Mutations in a nanobody directed at a DUF3572 domain-containing protein

The target, a DUF3572 domain-containing protein from Hyphomicrobiales: MKGPRGMSPEAAEALAIQALSFLAEDSERLTRFFSVTGLDPAGIREASTAPGFLAGVLAYIASDEALATEFIAAASCSPDDIFRAHTALGGQPWEREIP

The starting binder, a nanobody (VHH) of 126 residues: QVQLVESGGGLVQAGDSLRLSCAASGRGIIIAAMAWFRQAPGKEREFVAAIFLFGGSTYYADSVRGRFTISKDNAKNTVNLRMNSLKSEDTAIYYCAASRSADVSRYSSPELYDYWGQGTQVTVSS

Here is the predicted structure of the unmutated complex.
């Protein structure tokens, strides 16, 4: 179900920050995050201030079904919440055009 | 379901520039990477360029590095390939591809990409 209501920018940011914390709480998750995304750990503070960083964190979690399932459980959210938050943060271009 | 439609192909002369665009449509799917591949007659499909959403990392085949630039236009919902200094060996059908995977180590593997466009012809004459 693609709800007609969008998520507020504030709620979307909060969920994305929860996602980042979720990755950081487990050393194996965090190591895999850097390995898969190619993001340099030494540059993460600078990267975190860039436009689209938080949307990117949500996209990373969504890219791995098992990881997404764990995050949904940990954050007590739904798969749709990840999608809505990503959209609210200026994410995926395909979500704006419906054939 | 995601649909990818390429445009911008055509016949140009060596040394010319050309810009390909890939328009994406669909719902409920987060795309983590997009790429261009190309296939010349009688050859295998080969990687050209990729861009990953997280961090904006870009990757290029050695044969196009310095001449081609991949970019994403979030406002227009497109991924673009600007091709400068075109050569006859750039003649091929160019395919847009998209992946839900954020795995940058596999950027050049066609198997990473879940969705493919129909392709657009680029012909470079001398």
């Amino acid at each position: 179900m693609k709800g007609p209501r969008g998520m507020s920018p504030e709620a979307a940011e909060a969920l994305a920050i929860q996602a980042l914390s979720f990755l950081a709480e487990d050393s194996e998750r965090l190591t895999r995050f850097f390995s898969v995304t190619g993001l340099d750990p030494a540059g993460i503070r600078e990267a975190s201030t860039a436009p689209g960083f938080l949307a990117g964190v949500l996209a990373y979690i969504a890219s791995d079904e098992a990881l997404a399932t764990e995050f949904i459980a940990a954050a007590s959210c739904s798969p749709d919440d990840i999608f809505r938050a990503h959209t609210a943060l200026g994410g995926q271009p395909w979500e704006r055009e419906i054939p | 379901q995601v649909q990818l439609v390429e445009s911008g192909g055509g016949l140009v002369q060596a040394g010319d520039s050309l810009r390909l665009s890939c328009a994406a449509s669909g719902r409920g799917i987060i795309i983590a990477a997009m790429a261009w591949f190309r296939q010349a007659p009688g050859k295998e499909r080969e990687f050209v360029a990729a861009i990953f959403l997280f961090g904006g990392s870009t990757y290029y085949a050695d044969s196009v590095r310095g001449r081609f630039t991949i970019s994403k236009d979030n406002a227009k919902n497109t991924v673009n390939l600007r091709m400068n200094s075109l050569k006859s060996e750039d003649t091929a059908i160019y395919y847009c591809a998209a992946s839900r995977s954020a795995d940058v180590s596999r950027y050049s593997s066609p198997e990473l990409y879940d969705y493919w466009g129909q392709g657009t012809q680029v012909t470079v004459s001398s």

The site combines a largely nonpolar helical surface with a loop near the target's C-terminus. In the starting design, binder Phe54 in CDR2 sits among target Phe33, Thr37, Leu39, Phe53, Gly56 and Val57. In CDR1, binder Ile30 rests against target Ala59, Phe83 and His86. The target loop of Gln92, Pro93 and Trp94 meets binder Ile31 and the framework residues Ala24 and Asn77, while CDR3 reaches target Val36, Thr37 and Tyr60.

Numbering is sequential along each chain and follows no antibody scheme. All structures and outcomes here are computed predictions, and none is confirmed by experiment. Each variant is made from the running best, initially the starting design, and is compared with it.

Predicted binding affinity following F54W turns out lower. The binder's phenylalanine lies in a hydrophobic pocket that includes target Phe33, Leu39, Phe53 and Val57, and with tryptophan there the binder can no longer be placed reliably. Tryptophan keeps the aromatic character but adds a second ring and a polar NH, so the likely trouble is a poor match to the pocket's size or shape. Phe54 stays.

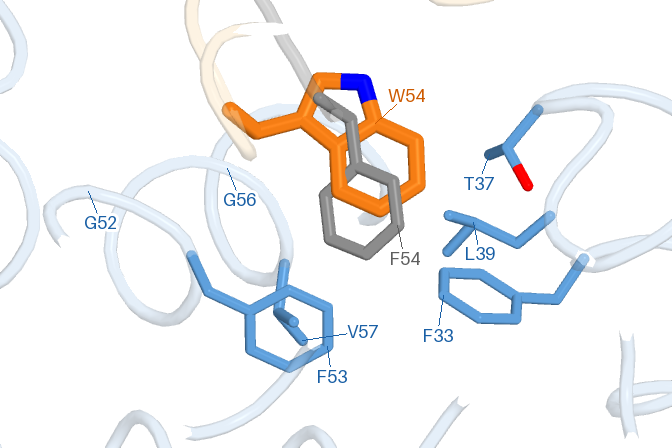
F54W is shown with target Phe33, Thr37, Leu39, Phe53 and Val57, the old side chain in gray, the new one in orange and the target residues in blue. Each close-up shows one of several predicted models, with close polar atoms joined by dashes; some don't hold up in repeat predictions, and the text doesn't count them.

The model suggests that I30Y leaves affinity for the target far lower than before. Binder Ile30 fits against target Ala59, Phe83 and His86, whereas the tyrosine variant has no dependable position on the target. A compact aliphatic group suits this spot between helical segments, and a long ring ending in a hydroxyl probably cannot fit in the same space.

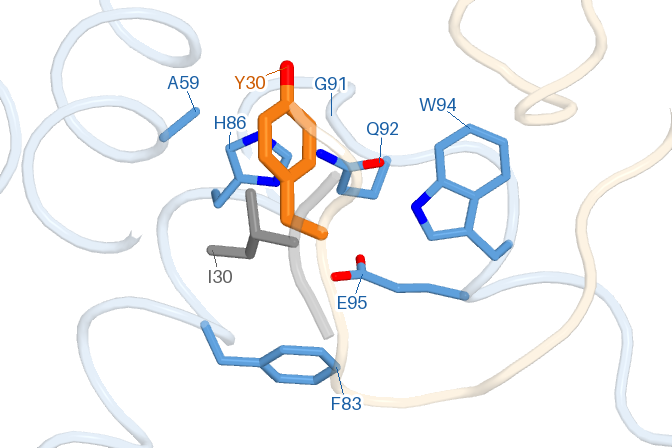
I30Y is laid onto the earlier design's pose, near target Ala59, Phe83 and His86.

What G28Y produces in the prediction is essentially unaltered binding. Binder Gly28 in CDR1 only grazes target Phe83, while tyrosine lies against both Phe83 and Glu95. The added contact brings no clear gain, perhaps because it is offset by the loss of glycine's backbone freedom, and the mutation is not kept.

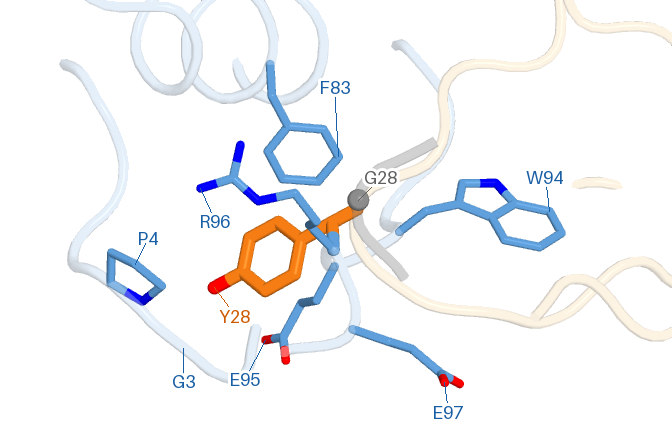
G28Y is shown with target Phe83, Trp94, Glu95 and nearby residues.

Computed affinity following S109D comes out about the same. Neither serine nor aspartate at this CDR3 position keeps up any contact with the target, so the new negative charge has no evident partner to attract or repel. The starting design remains the running best.

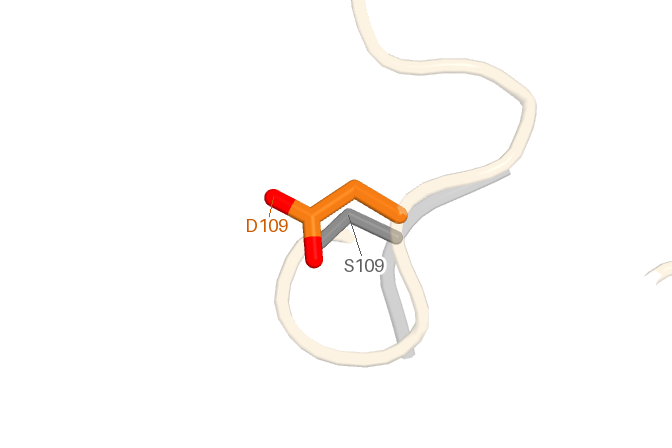
S109D is shown with no target residue close enough to be drawn.

The model suggests that V104D leaves affinity far lower than before. Binder Val104 in CDR3 forms a hydrogen bond from its backbone to the backbone of target Val36 and leans on target Thr37. With aspartate, the complex has no well-defined arrangement. A carboxylate is costly to remove from water, and it may also hold the loop less well in the shape that backbone pairing needs.

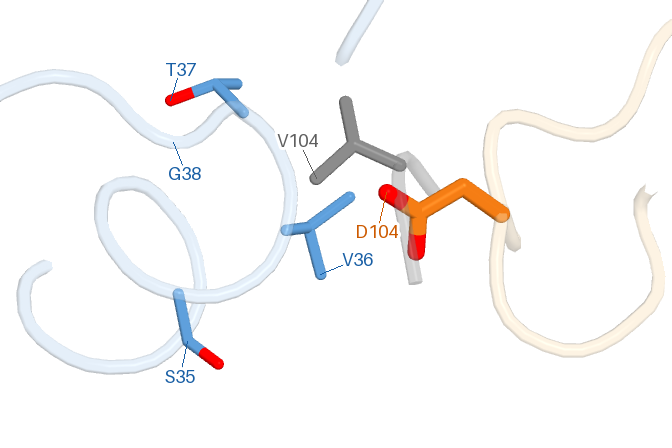
V104D is shown beside target Ser35, Val36, Thr37 and Gly38.

What A32N produces is tighter predicted binding. Binder Ala32 in CDR1 has no lasting contact with the target, but asparagine reaches target Ala59, rests against it and forms a hydrogen bond to its backbone. A short amide is well suited to meeting a polar backbone group on a helix, and this bond plausibly accounts for the gain. A32N is carried forward in the new running best.

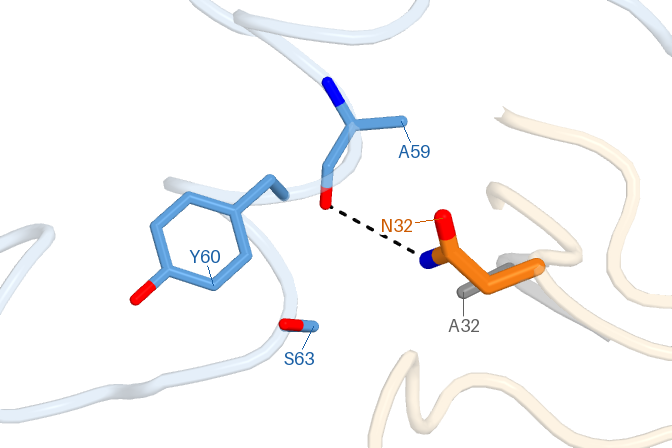
A32N is shown with target Ala59, Tyr60 and Ser63.

Modelled affinity following N32L turns out far lower. The hydrogen bond from binder Asn32 to target Ala59 is no longer possible, and the binder's placement becomes uncertain. Leucine is close to asparagine in size and branching but is nonpolar, which suggests that filling the space is not enough at this position.

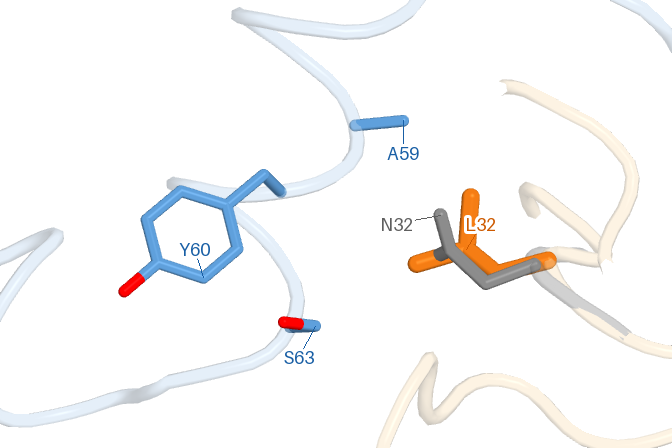
N32L is laid onto the earlier design's pose, next to target Ala59, Tyr60 and Ser63.

The model suggests that I31V leaves affinity about where it was. Binder Ile31 lies against target Trp94, and valine does the same. Both are hydrophobic and branched close to the backbone, so isoleucine's extra carbon appears to matter little for this contact. The running best keeps Ile31.

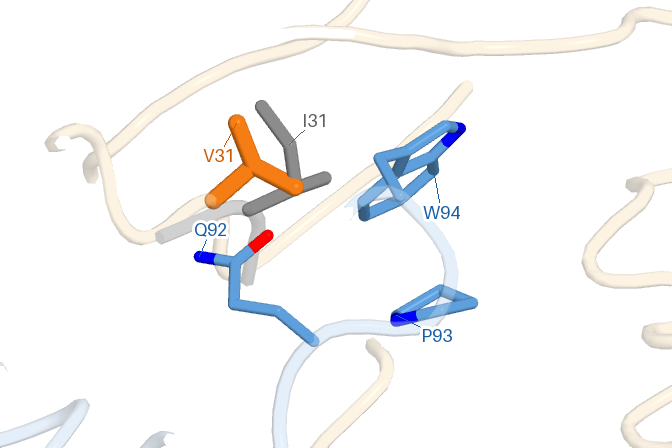
I31V is shown with target Gln92, Pro93 and Trp94.

What V104W produces is weaker predicted binding. Tryptophan keeps the contact with target Thr37, extends to Gly38 and forms a hydrogen bond to the backbone of Ser35. However, the backbone pairing that binder Val104 makes with target Val36 is gone. The new interactions seem not to make up for the one they replace.

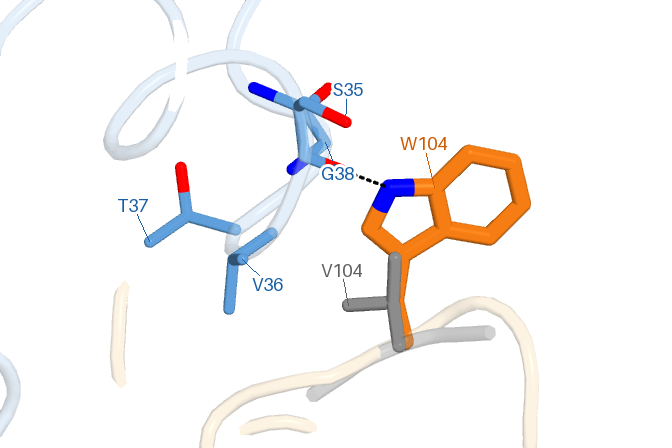
V104W is shown along the target stretch from Ser35 to Gly38.

Expected affinity following S101I is about unchanged. Binder Ser101 in CDR3 only brushes target Ser63, and the larger isoleucine does no more than that. Nearby, binder Val104 picks up a contact with target Gly38, with no clear benefit. The mutation is not carried forward.

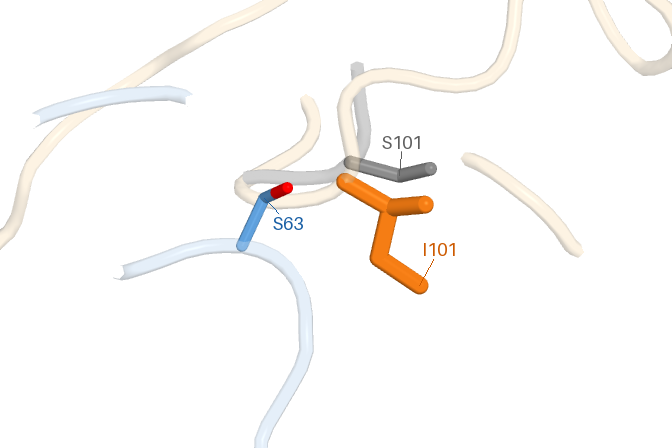
S101I is shown near target Ser63.

The model suggests that V104A leaves affinity lower than before. Alanine loses the backbone hydrogen bond to target Val36 and the contact with Thr37, retaining only a faint touch on Val36, and the binder shifts on the target. Alanine has the same backbone groups as valine, so the valine side chain probably helps to position them for bonding.

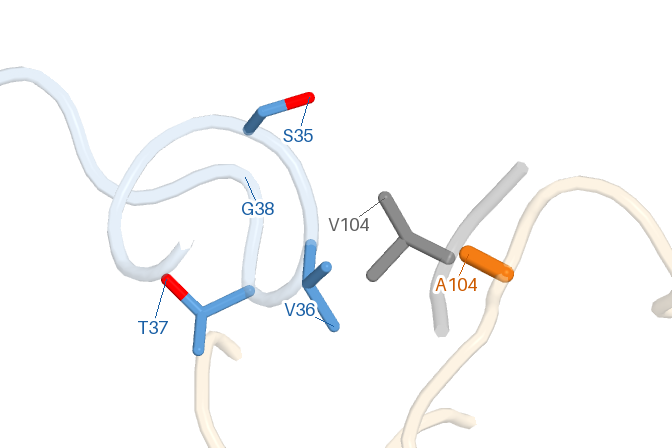
V104A is shown with target Ser35, Val36, Thr37 and Gly38.

What S101G produces in the model is tighter binding. Glycine, like serine, makes only marginal contact with target Ser63, so the local contacts do not explain the result. The visible difference is in CDR1, where the backbone of binder Ile31 gains a hydrogen bond to target Gln92. Glycine may let CDR3 adopt a shape that seats the whole binder better. The running best now carries A32N+S101G.

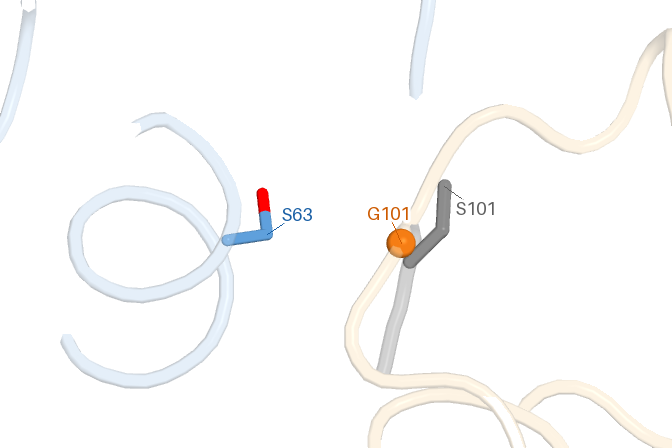
S101G is shown beside target Ser63.

Predicted affinity following N32F turns out far lower. Phenylalanine lies against target Ala59 and Tyr60, but it cannot make the hydrogen bond that binder Asn32 forms with the Ala59 backbone. The bond between binder Ile31 and target Gln92 also disappears. Broader nonpolar contact appears to be a poor exchange for these bonds, and the ring may displace the neighboring part of CDR1.

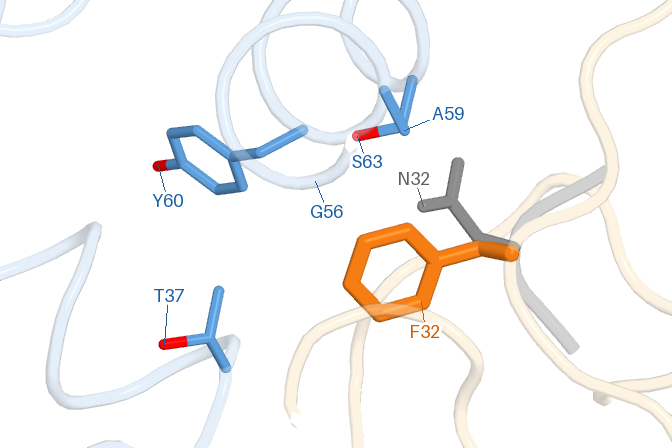
N32F is shown among target Thr37, Gly56, Ala59, Tyr60 and Ser63.

The model suggests that R100Y leaves affinity far lower than before. Binder Arg100 in CDR3 scarcely reaches target Ser63, and the same holds for tyrosine, so the contacts offer no explanation. Arginine may matter through its charge or by supporting the loop's shape, but either reason is conjecture.

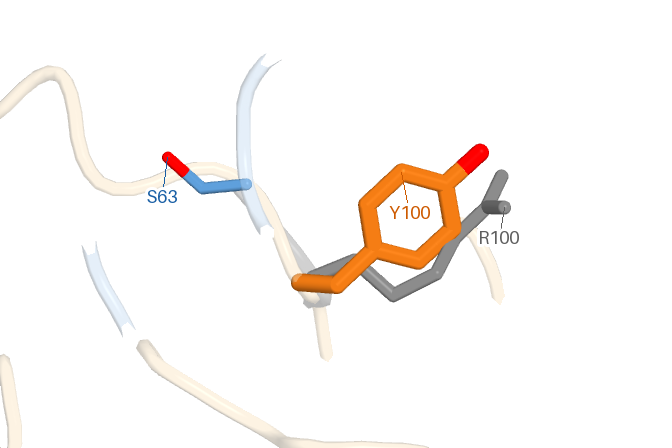
R100Y is shown near target Ser63.

What N32L produces, this time in a binder carrying Gly101, is far weaker predicted binding. Replacing the amide removes the hydrogen bond to the backbone of target Ala59, and again no trustworthy arrangement of the complex emerges. The glycine in CDR3 evidently does not make leucine acceptable here.

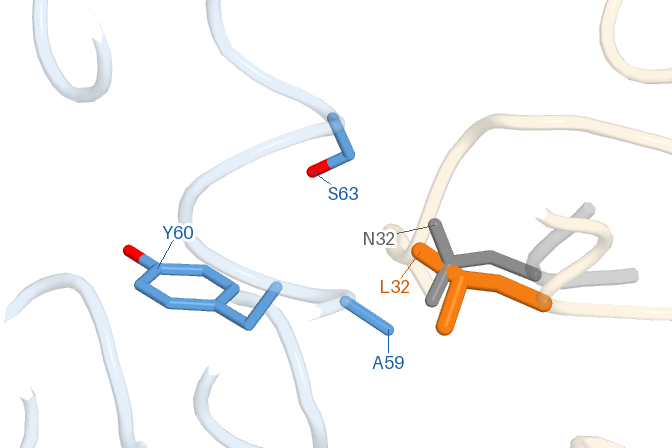
N32L is shown with target Ala59, Tyr60 and Ser63.

Computed affinity following N32A, a return to the starting residue, comes out far lower. Alanine's methyl group cannot bond to target Ala59 as asparagine does, and the binder's position is left in doubt. This variant differs from the starting design only by S101G, which suggests that the benefit of the glycine may depend on having Asn32 in place.

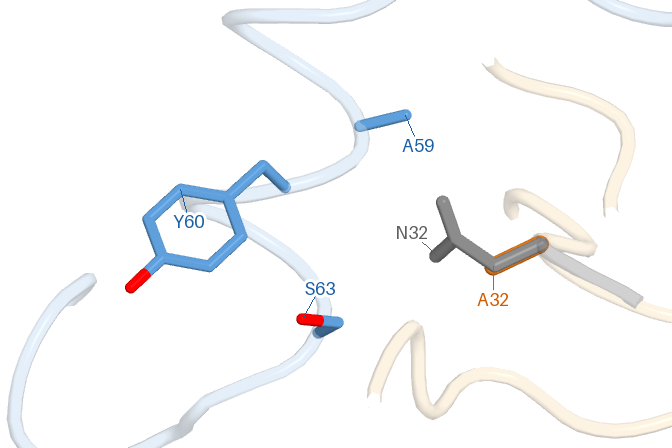
N32A is shown beside target Ala59, Tyr60 and Ser63.

The model suggests that V104K leaves affinity far lower than before. Lysine contacts target Val36 and Thr37 and forms a hydrogen bond to the Thr37 backbone, but valine's backbone pairing with Val36 is lost, as is the bond from binder Ile31 to target Gln92. Aspartate, tryptophan, alanine and lysine differ widely in size and charge, yet none shows that pairing, which points to its loss as a shared cause.

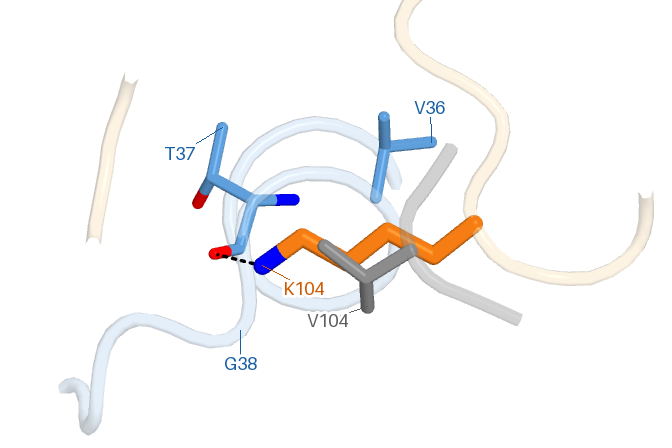
V104K is shown with target Val36, Thr37 and Gly38.

What L112F produces is tighter modelled binding. Neither leucine nor phenylalanine at this CDR3 position stays in contact with the target, so no direct interaction accounts for the gain. The aromatic ring might steady the loop against the body of the nanobody. L112F joins A32N+S101G in the running best.

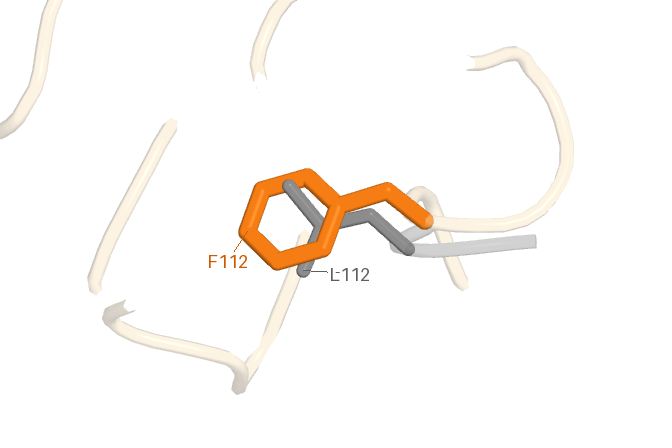
L112F is shown with no target residue near enough to appear.

Predicted affinity following D103V turns out far lower. In the running best, binder Asp103 only skims target Val36. Valine makes fuller contact there, but binder Phe54 loses its contact with target Val57. A local gain in hydrophobic contact may therefore come at the cost of how CDR2 sits in its pocket, and the aspartate may also help to shape CDR3. Asp103 stays.

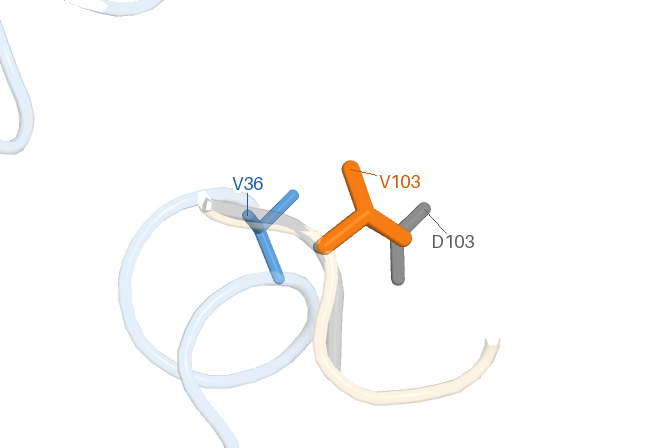
D103V is shown next to target Val36.

The best design overall carries A32N+S101G+L112F. Its predicted binding is far better than that of the starting design, although confidence in the modelled interface is only moderate.

Its sequence: QVQLVESGGGLVQAGDSLRLSCAASGRGIIINAMAWFRQAPGKEREFVAAIFLFGGSTYYADSVRGRFTISKDNAKNTVNLRMNSLKSEDTAIYYCAASRGADVSRYSSPEFYDYWGQGTQVTVSS

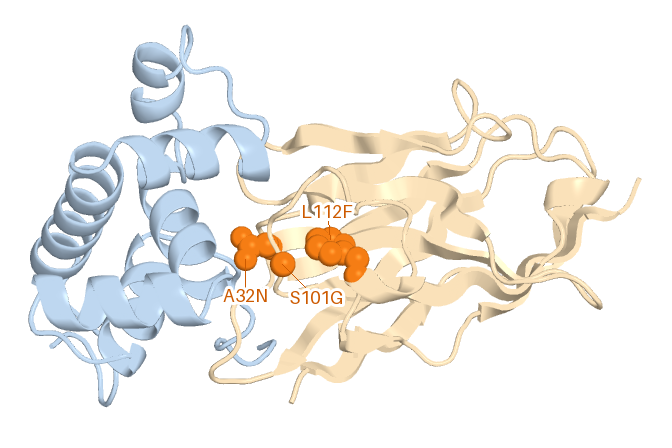
The whole final complex is shown with the target in pale blue, the binder in pale orange and the side chains that differ from the start as orange spheres.

Against this target, the predictions favor closely fitted hydrophobic side chains together with hydrogen bonds to the target's backbone. On the helical surface they prefer phenylalanine at binder position 54, in the pocket around target Phe33, Leu39, Phe53 and Val57, and a compact aliphatic residue such as isoleucine at position 30, against target Ala59, Phe83 and His86. On the loop, target Trp94 is met in the final design by binder Val2, Leu4, Ala24, Ile31, Met34 and Asn77, so a mostly nonpolar framework surface carries part of the interface. At binder position 31, valine serves about as well as isoleucine in the one comparison made.

For the hydrogen bonds, the predictions favor asparagine at binder position 32, whose short amide reaches the backbone of target Ala59, and valine at position 104, where the binder's backbone pairs with that of target Val36. Elsewhere in CDR3 they favor Gly101 and Phe112, along with the original Arg100 and Asp103. These residues touch the target little or not at all, so a lack of contact does not mean that a position is free to change.

The predictions argue against larger aromatic residues at binder positions 30 and 54, nonpolar residues at 32, and charged, bulky or very small ones at 104. Extra contact, as with G28Y, N32F or D103V, does not by itself improve predicted affinity, and it is best avoided where it costs a hydrogen bond to the target's backbone or disturbs the fit of binder Phe54.